# Side-chain preferences of a nanobody modelled against a DJ-1/PfpI domain protein

The target was a DJ-1/PfpI domain-containing protein from Bilateria, and the sequence used may represent a single domain of it. The site was largely helical, with smaller contributions from loops. The binder was a nanobody (VHH) of 124 residues. All structures and outcomes described here were computed, and none was measured.

Target sequence: MAKKSALVLLSEGSEEMEFVISVDVLRRAGVDVTVAGVQGKNVHDCSRQVKIMPDMSLEEATEKSKYDVVVLPGGLKGSETFAKSNVVGKLLKDQEESGRVIAAICAAPIALKAHKICLGKKLTGYPSVKDNLTEGDQYSYQSEKVVVDGNLITSQGPGTAFEFALAVAEKLVGKDAANTVSKQMLL

Starting nanobody: QVKLEESGGGSVQTGGSLRLTCAASGRTASEYNVGWFRQAPGKEREFVSGISVGSILKGYADSVKGRFTISRDNAKNTVDLQMNSLKPEDTAIYYCAAQSRDFIEFTAENAKYWGQGTQVTVSS

Predicted complex (target, then binder):
């Protein structure tokens, strides 16, 4: 059976807990995770100054492959970068059109709105982005830790990042495999 | 260093309008989120409105929603607060503050730079 693949985006100002937990949980689940740097294959300073080196640039990652999930970690600066990036916009549009999974946490759902992705779906995000997401009735905001609506998975913040990542793992590799990872991580 | 300067304060009657401007200067001035706070006599400083660098995230205190509109011009390094339908309870000194983009919440504790303040007085 072919191994599932994930693209986890990394930007200057990304929320490092959400990013690292997503990568860690998905790799424990047997998912082939690629980390793509929006600012290139350089060290990125996250929102709390944790320094992370991506596997490759975003441009290279999108040219090389398609991914079963694209994961957008939060962090306000990182999320605004995703929202302004044409490369991220095209990636998300292609992902939505193919019916493949999109996952966004914390402030990152503002990038979905900016690129008009998954319009009309139920989602969540960090509470202070709720008004942005609901402007013009483009989305149905849910005050839940994790919201799954078809191929869209969203979550609220760093304190929900484990549940978020496990929901992504469950979507890709099934409930039993995700539950095994959760137990092995003592969750 | 970032320096912030408020302007546009003054006196108006109930139902009137004012436009406040926060002008930012300094090498990195365009890299900060900007918030407006106010302090009425004998009260604590309170959040009014805030705007992110990309203008994607805008926040408003419940007491001003629908009446105040925040906007940002990164080419001019200014943030404006349009205040409509003013009430006597809007009377306060209004301060702009610059906050790191690493924080999503606008709070006085997260502010790194503050302006000097501008007085807004709304008479009955």
């Amino acid at each position: 059976m072919a191994k599932k693949s994930a693209l986890v985006l990394l930007s200057e100002g990304s929320e490092e807990m959400e990013f690292v937990i997503s990568v860690d949980v998905l790799r424990r689940a047997g998912v082939d995770v690629t980390v793509a740097g929006v600012q290139g294959k350089n060290v990125h300073d996250c929102s709390r100054q944790v320094k992370i080196m991506p596997d490759m640039s975003l441009e290279e990652a999108t040219e090389k492959s398609k991914y079963d999930v694209v994961v957008l970690p939060g962090g306000l600066k990182g999320s605004e970068t995703f929202a302004k990036s044409n490369v991220v916009g095209k990636l998300l549009k292609d992902q939505e059109e193919s019916g493949r999974v999109i996952a966004a946490i914390c402030a990152a759902p503002i990038a979905l709105k900016a690129h008009k992705i998954c319009l009309g779906k139920k989602l969540t995000g960090y509470p202070s982005v709720k008004d942005n997401l609901t402007e013009g009735d483009q989305y149905s905001y849910q005050s839940e830790k994790v919201v799954v609506d078809g191929n869209l998975i969203t979550s609220q913040g760093p304190g929900t990042a484990f549940e978020f990542a496990l929901a992504v793992a469950e979507k890709l590799v099934g409930k039993d495999a995700a539950n095994t990872v959760s137990k092995q991580m003592l969750l | 260093q970032v320096k912030l300067e408020e302007s546009g304060g003054g006196s108006v009657q109930t139902g009137g309008s004012l436009r406040l401007t926060c002008a930012a200067s300094g090498r990195t001035a365009s890299e900060y989120n900007v918030g407006w706070f106010r302090q009425a006599p004998g009260k604590e400083r309170e959040f009014v409105s805030g705007i992110s660098v990309g203008s994607i995230l805008k926040g408003y205190a419940d007491s001003v929603k629908g009446r105040f509109t925040i906007s940002r011009d990164n080419a001019k390094n200014t943030v404006d607060l349009q205040m409509n339908s003013l009430k006597p309870e809007d009377t306060a000194i209004y301060y702009c503050a610059a906050q790191s983009r690493d924080f999503i919440e606008f709070t006085a504790e997260n502010a790194k730079y503050w302006g000097q303040g501008t007085q807004v007085t709304v008479s009955s």

Residues were numbered sequentially along each chain rather than by an antibody convention. The helical part of the site included target L76, K77, E80, A83, K84 and I110, together with S128, V129, D131 and N132, while target S47 and Y126 lay in loops. The starting nanobody met this surface through CDR2 and CDR3, with framework K65 forming a salt bridge to target D131. Each step mutated the nanobody and was compared with the best design so far, the current lead, which was initially the starting design.

## CDR3 and its neighbours in the other loops

The first step introduced R101E in CDR3, which seemed to leave predicted complex formation unaffected relative to the current lead. The arginine had rested against target K77 and formed a salt bridge with target E80. The glutamate kept the contact with K77 and paired with that lysine instead. With opposite charges side by side on the target, one salt bridge apparently could replace the other, although nanobody D102 also lost its hydrogen bonds to target R48 and Q49. The mutation was not kept.

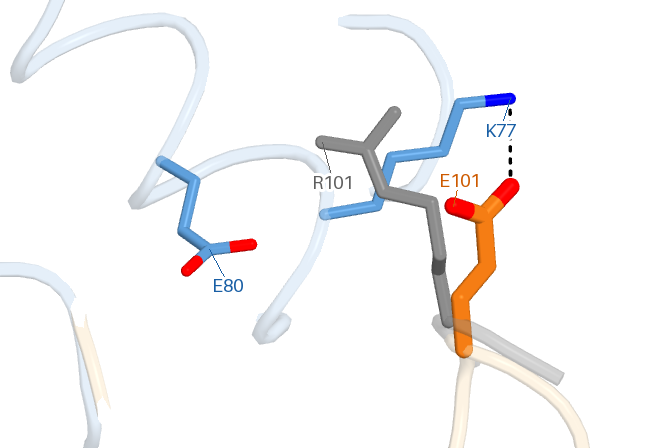
R101E beside target K77 and E80, with the old side chain in gray, the new one in orange and target residues in blue. Here and below, any dashes link polar atoms that lie close in one sampled model; a bond that most other predictions lack is treated as absent in the text.

N33H+I56L+L57Y+D102S, spanning all three CDRs, sharply diminished predicted affinity. N33 had only grazed target L76, but I56 had lain against target E80, K84 and I110, L57 against target L76 and V129, and D102 against the target loop around S47. The variant could not be placed reliably on the target, so no single mutation could be blamed.

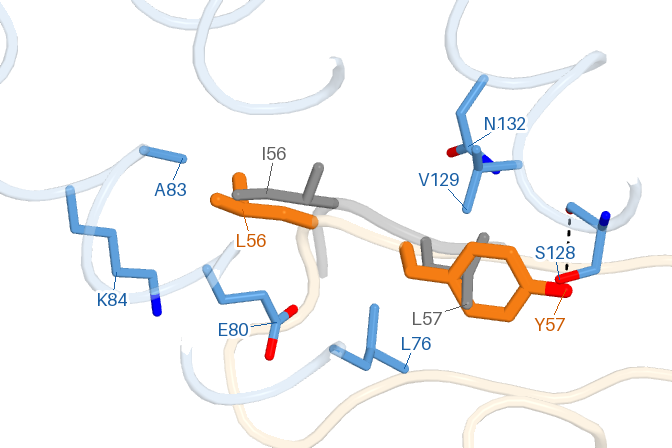
I56L and L57Y with target L76, E80, K84, V129 and N132.

The D102H variant was predicted to bind the target less well. In CDR3, the aspartate had touched target S47 and made hydrogen bonds to R48, through the backbone, and to Q49. Histidine retained only the S47 contact. Losing these bonds may have contributed, but they had also disappeared with R101E at no net cost, so the explanation was incomplete. The starting design remained the lead.

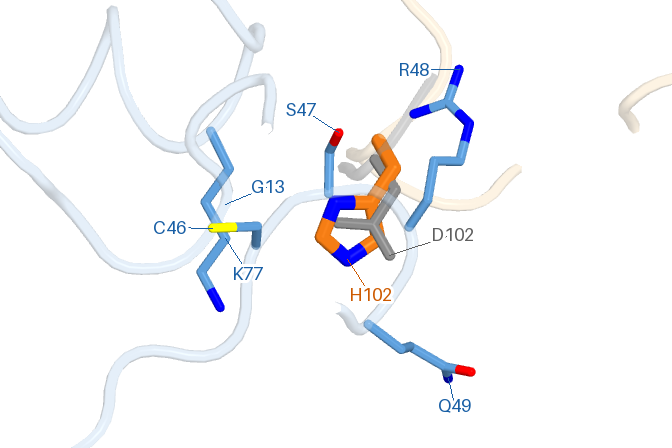
D102H beside target S47, R48 and Q49.

Relative to the current lead, I104L in CDR3 seemed to favor complex formation in the model. Isoleucine had contacted only target Y126, whereas leucine also reached target L76 and made a backbone hydrogen bond to target S128. The two side chains are equal in size, but leucine branches farther from the backbone, which probably suited the space between these hydrophobic partners. Nanobody I56 gained a backbone hydrogen bond to target E80, while D102 lost its bonds to R48 and Q49. This variant became the lead.

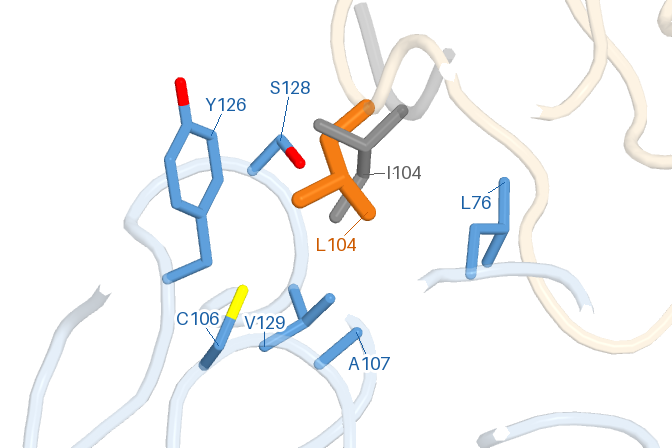
I104L among target L76, Y126 and S128.

S52R+V53N+I56V+R101L, three mutations in CDR2 and one in CDR3, greatly reduced computed affinity. All the original residues had lain near target E80: S52 hydrogen-bonded to it, V53 brushed it, I56 contacted it through backbone and side chain, and R101 supplied the salt bridge. No dependable complex emerged. Disturbing so many partners of one glutamate was a plausible cause, though the effects could not be separated, and the set was discarded.

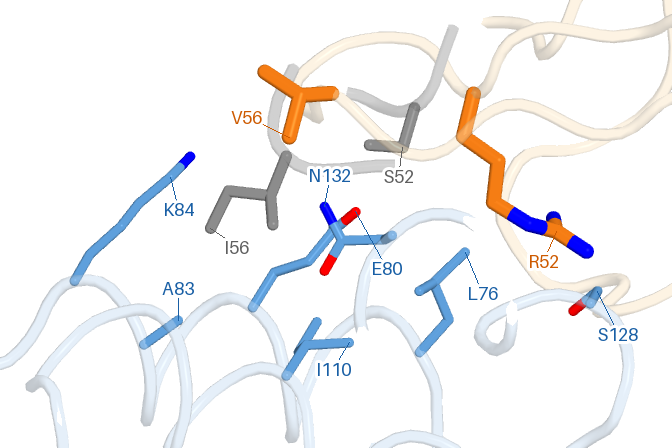
I56V and S52R with target L76, E80, K84 and I110.

The D102L variant was expected to bind more weakly than the lead. The aspartate now contacted only target S47, while leucine touched both S47 and R48 and restored the backbone hydrogen bond to R48. These added contacts did not explain the decline. A hydrophobic side chain may simply have been a poor match for this polar loop, and aspartate was retained.

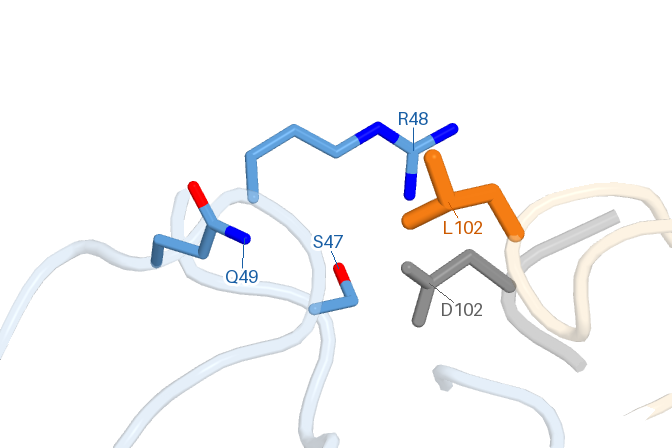
D102L beside target S47, R48 and Q49.

## CDR2 and CDR3 around target E80

Compared with the current lead, V53G in CDR2 was predicted to favor complex formation. Valine and glycine both made only marginal contact with target E80, so direct contacts offered little explanation. However, the positive charge of nanobody R101 no longer sat close to that of target K77. Removing the branched side chain may have given the loops room to settle and eased this repulsion. V53G was carried forward alongside I104L.

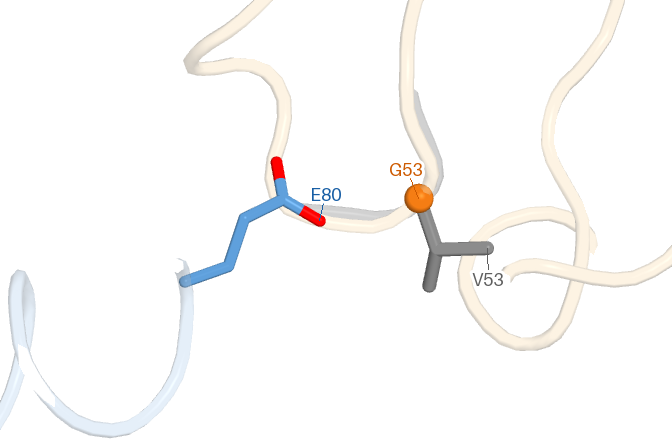
V53G next to target E80.

S55G, also in CDR2, seemed to leave modelled affinity intact. Serine had scarcely reached target E80, whereas glycine formed a backbone hydrogen bond with it. The new bond brought no clear benefit, and the serine side chain appeared dispensable. The lead was unchanged.

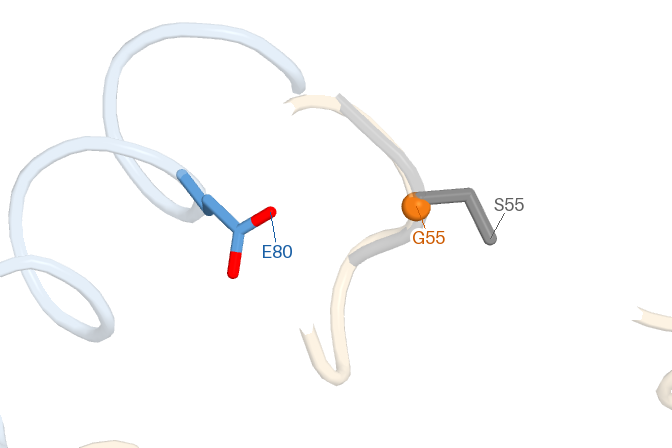
S55G next to target E80.

The G54L+I56V+D102H+F103R variant was predicted to bind the target better. In CDR2, G54 had made backbone hydrogen bonds to target E80 and K84. Leucine kept the bond to E80 and laid its side chain against both residues, whose aliphatic stretches can accommodate a hydrophobic neighbour. V56 preserved the isoleucine's contacts with target E80, K84 and I110 and added A83. It gave up a backbone hydrogen bond to target N132, but nanobody K58 gained one, and G53 now bonded to E80 through its backbone.

In CDR3, H102 added target K77 to the existing S47 contact, while position 103 stayed at the margin of target L76 as either phenylalanine or arginine. R101 again lay near the like charge of K77. A closer fit of CDR2 may have underlain the gain, but no mutation could be credited individually, and D102H alone had been unfavorable in the starting design. All four entered the new lead.

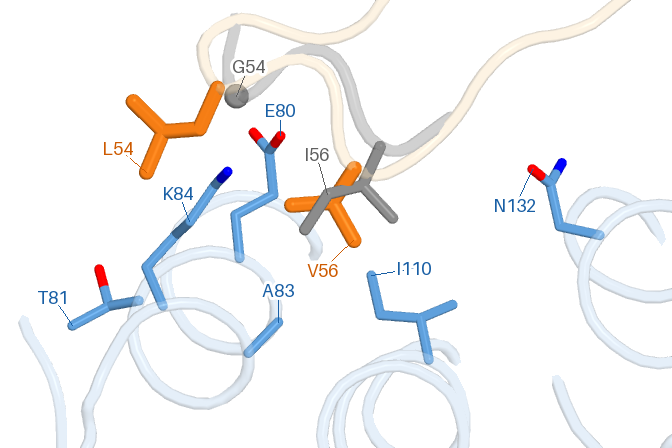
I56V and G54L with target E80, A83, K84, I110 and N132.

## CDR2 against the target helices

Relative to the current lead, L57Y seemed to disfavor the modelled complex. Tyrosine kept the leucine's contacts with target L76, V129 and N132 and added a hydrogen bond to the backbone of target S128. Yet nanobody L104 lost its own hydrogen bond to S128, and E105 lost its contact with target Y126. The larger ring may have gained its bond at the expense of CDR3, and leucine was retained.

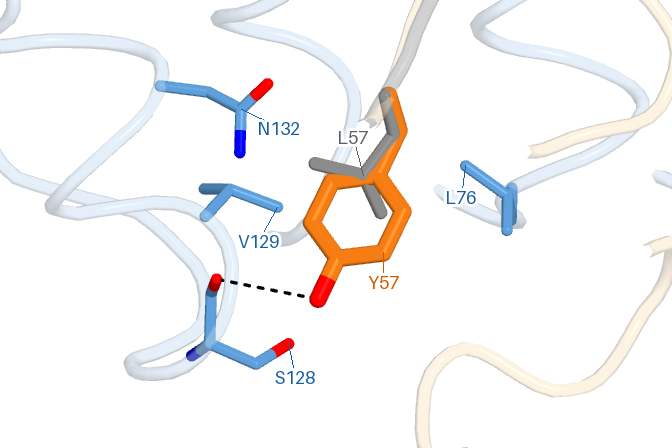
L57Y among target L76, S128, V129 and N132.

V56N caused a large fall in predicted affinity. Valine had sat against target A83, I110, E80 and K84, with its backbone bonded to E80, whereas the asparagine variant had no trustworthy binding arrangement. A polar amide would probably pay to shed water in this largely aliphatic recess, which had accepted both isoleucine and valine. The mutation was dropped.

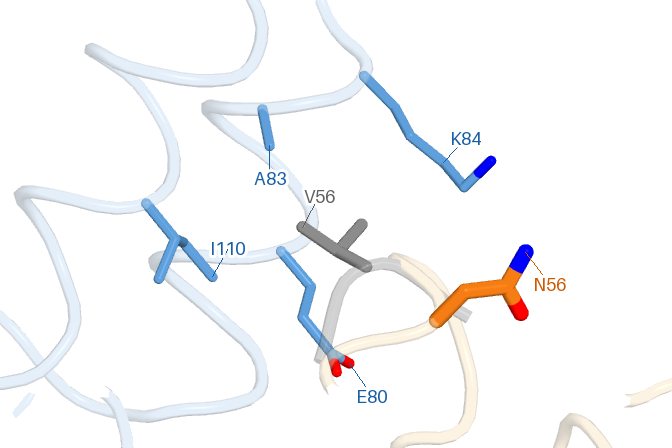
V56N with target E80, A83, K84 and I110.

The S52I variant was computed to bind far more poorly. Serine had made a hydrogen bond to target E80, and with isoleucine the position of the nanobody became uncertain. The mutation removed a hydroxyl and added branched bulk, either of which could have disturbed the fit around the glutamate. S52 stayed in place.

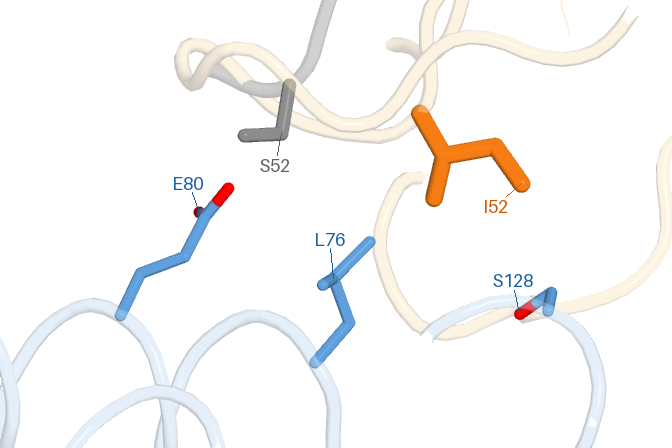
S52I near target L76, E80 and S128.

Against the current lead, G53M was predicted to disfavor complex formation strongly. Methionine only skimmed target K77 and E80, and the backbone hydrogen bond from glycine to E80 was gone. Nanobody R101 also lost its salt bridge to E80 and its backbone bond with K77, while E105 lost contact with target Y126. Together with the earlier preference for glycine over valine, this suggested that a bulky side chain here interfered with the seating of both loops. Glycine was kept.

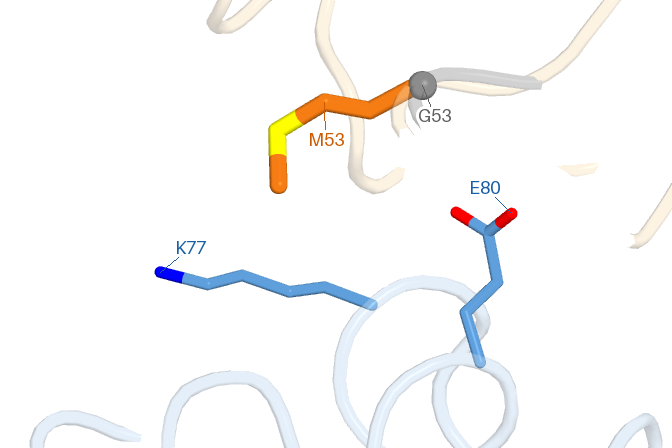
G53M beside target K77 and E80.

L57F seemed to diminish predicted affinity. Phenylalanine maintained the contacts with target L76, V129 and N132 and extended to S128. Nanobody L104 gained a contact with target A107 but again lost its hydrogen bond to S128. Since tyrosine had caused the same loss, the aromatic ring, rather than the hydroxyl, was the likely difficulty. The lead did not change.

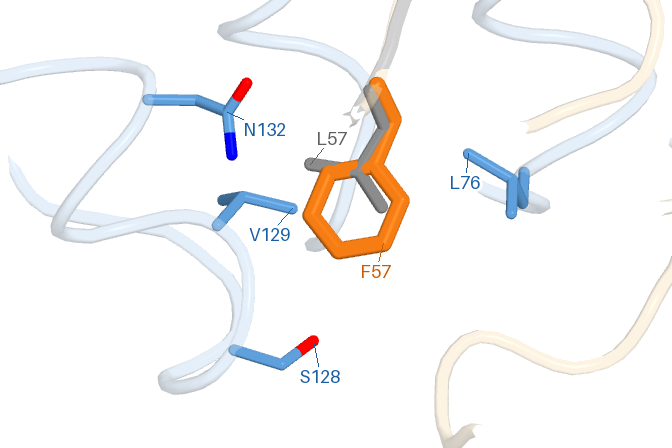
L57F among target L76, S128, V129 and N132.

The N33M+L54D+V56N+L57D variant was expected to bind much more weakly. N33 in CDR1 had been peripheral to target L76 and E80, but L54, V56 and L57 had formed the hydrophobic face of CDR2. No credible complex was obtained. Making that face polar, with an aspartate near target E80, was probably unfavorable, although V56N alone had already produced a comparable loss. The set was rejected.

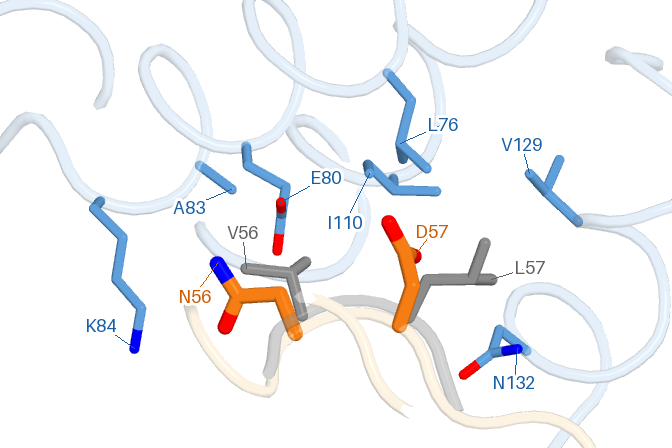
V56N and L57D, laid onto the earlier design's pose, with target L76, E80, K84, I110 and V129.

Relative to the current lead, S52F was predicted to disfavor complex formation severely. Phenylalanine could not reproduce the serine's hydrogen bond to target E80, and the variant lacked a well-defined placement. As with isoleucine, lost polarity and added bulk were both possible causes. The mutation was not adopted.

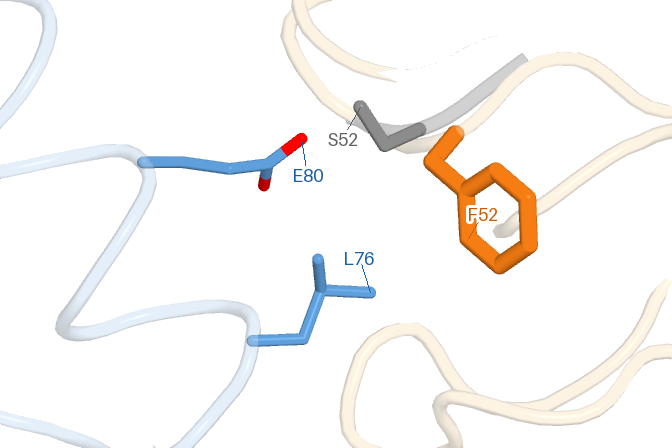
S52F near target L76 and E80.

## The interface as a whole

The best design carried V53G+G54L+I56V+D102H+F103R+I104L. It was predicted to bind far better than the starting nanobody, and its interface was modelled with confidence.

Final nanobody: QVKLEESGGGSVQTGGSLRLTCAASGRTASEYNVGWFRQAPGKEREFVSGISGLSVLKGYADSVKGRFTISRDNAKNTVDLQMNSLKPEDTAIYYCAAQSRHRLEFTAENAKYWGQGTQVTVSS

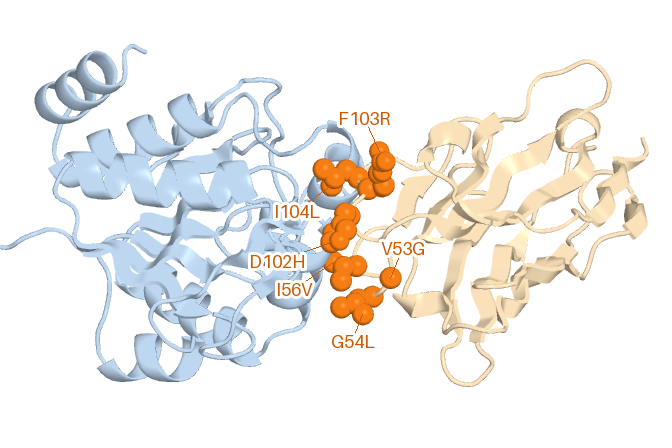
The whole final complex, with the target in pale blue, the nanobody in pale orange and side chains that differ from the start as orange spheres.

The predictions favored a binder organized around target E80, which was held by the S52 hydroxyl, the backbone of nanobody positions 53 to 56 and a salt bridge from R101. They preferred a small polar residue at 52, glycine at 53 and an aliphatic side chain at 56, facing target A83 and I110. Leucine was favored at 57, against target L76 and V129, and at 104, between target L76 and Y126. Nanobody K65 and E105 completed the interface at target D131 and Y126, but were never varied.

Position 55 tolerated glycine and position 101 a charge reversal in the designs where these were tested, while L54, H102 and R103 were supported only as part of a combination. The predictions argued against bulky residues at 52 or 53, a polar residue at 56, an aromatic ring at 57 and leucine at 102. Throughout, they favored side chains that fitted their own patch of the target while leaving the neighbouring loop seated.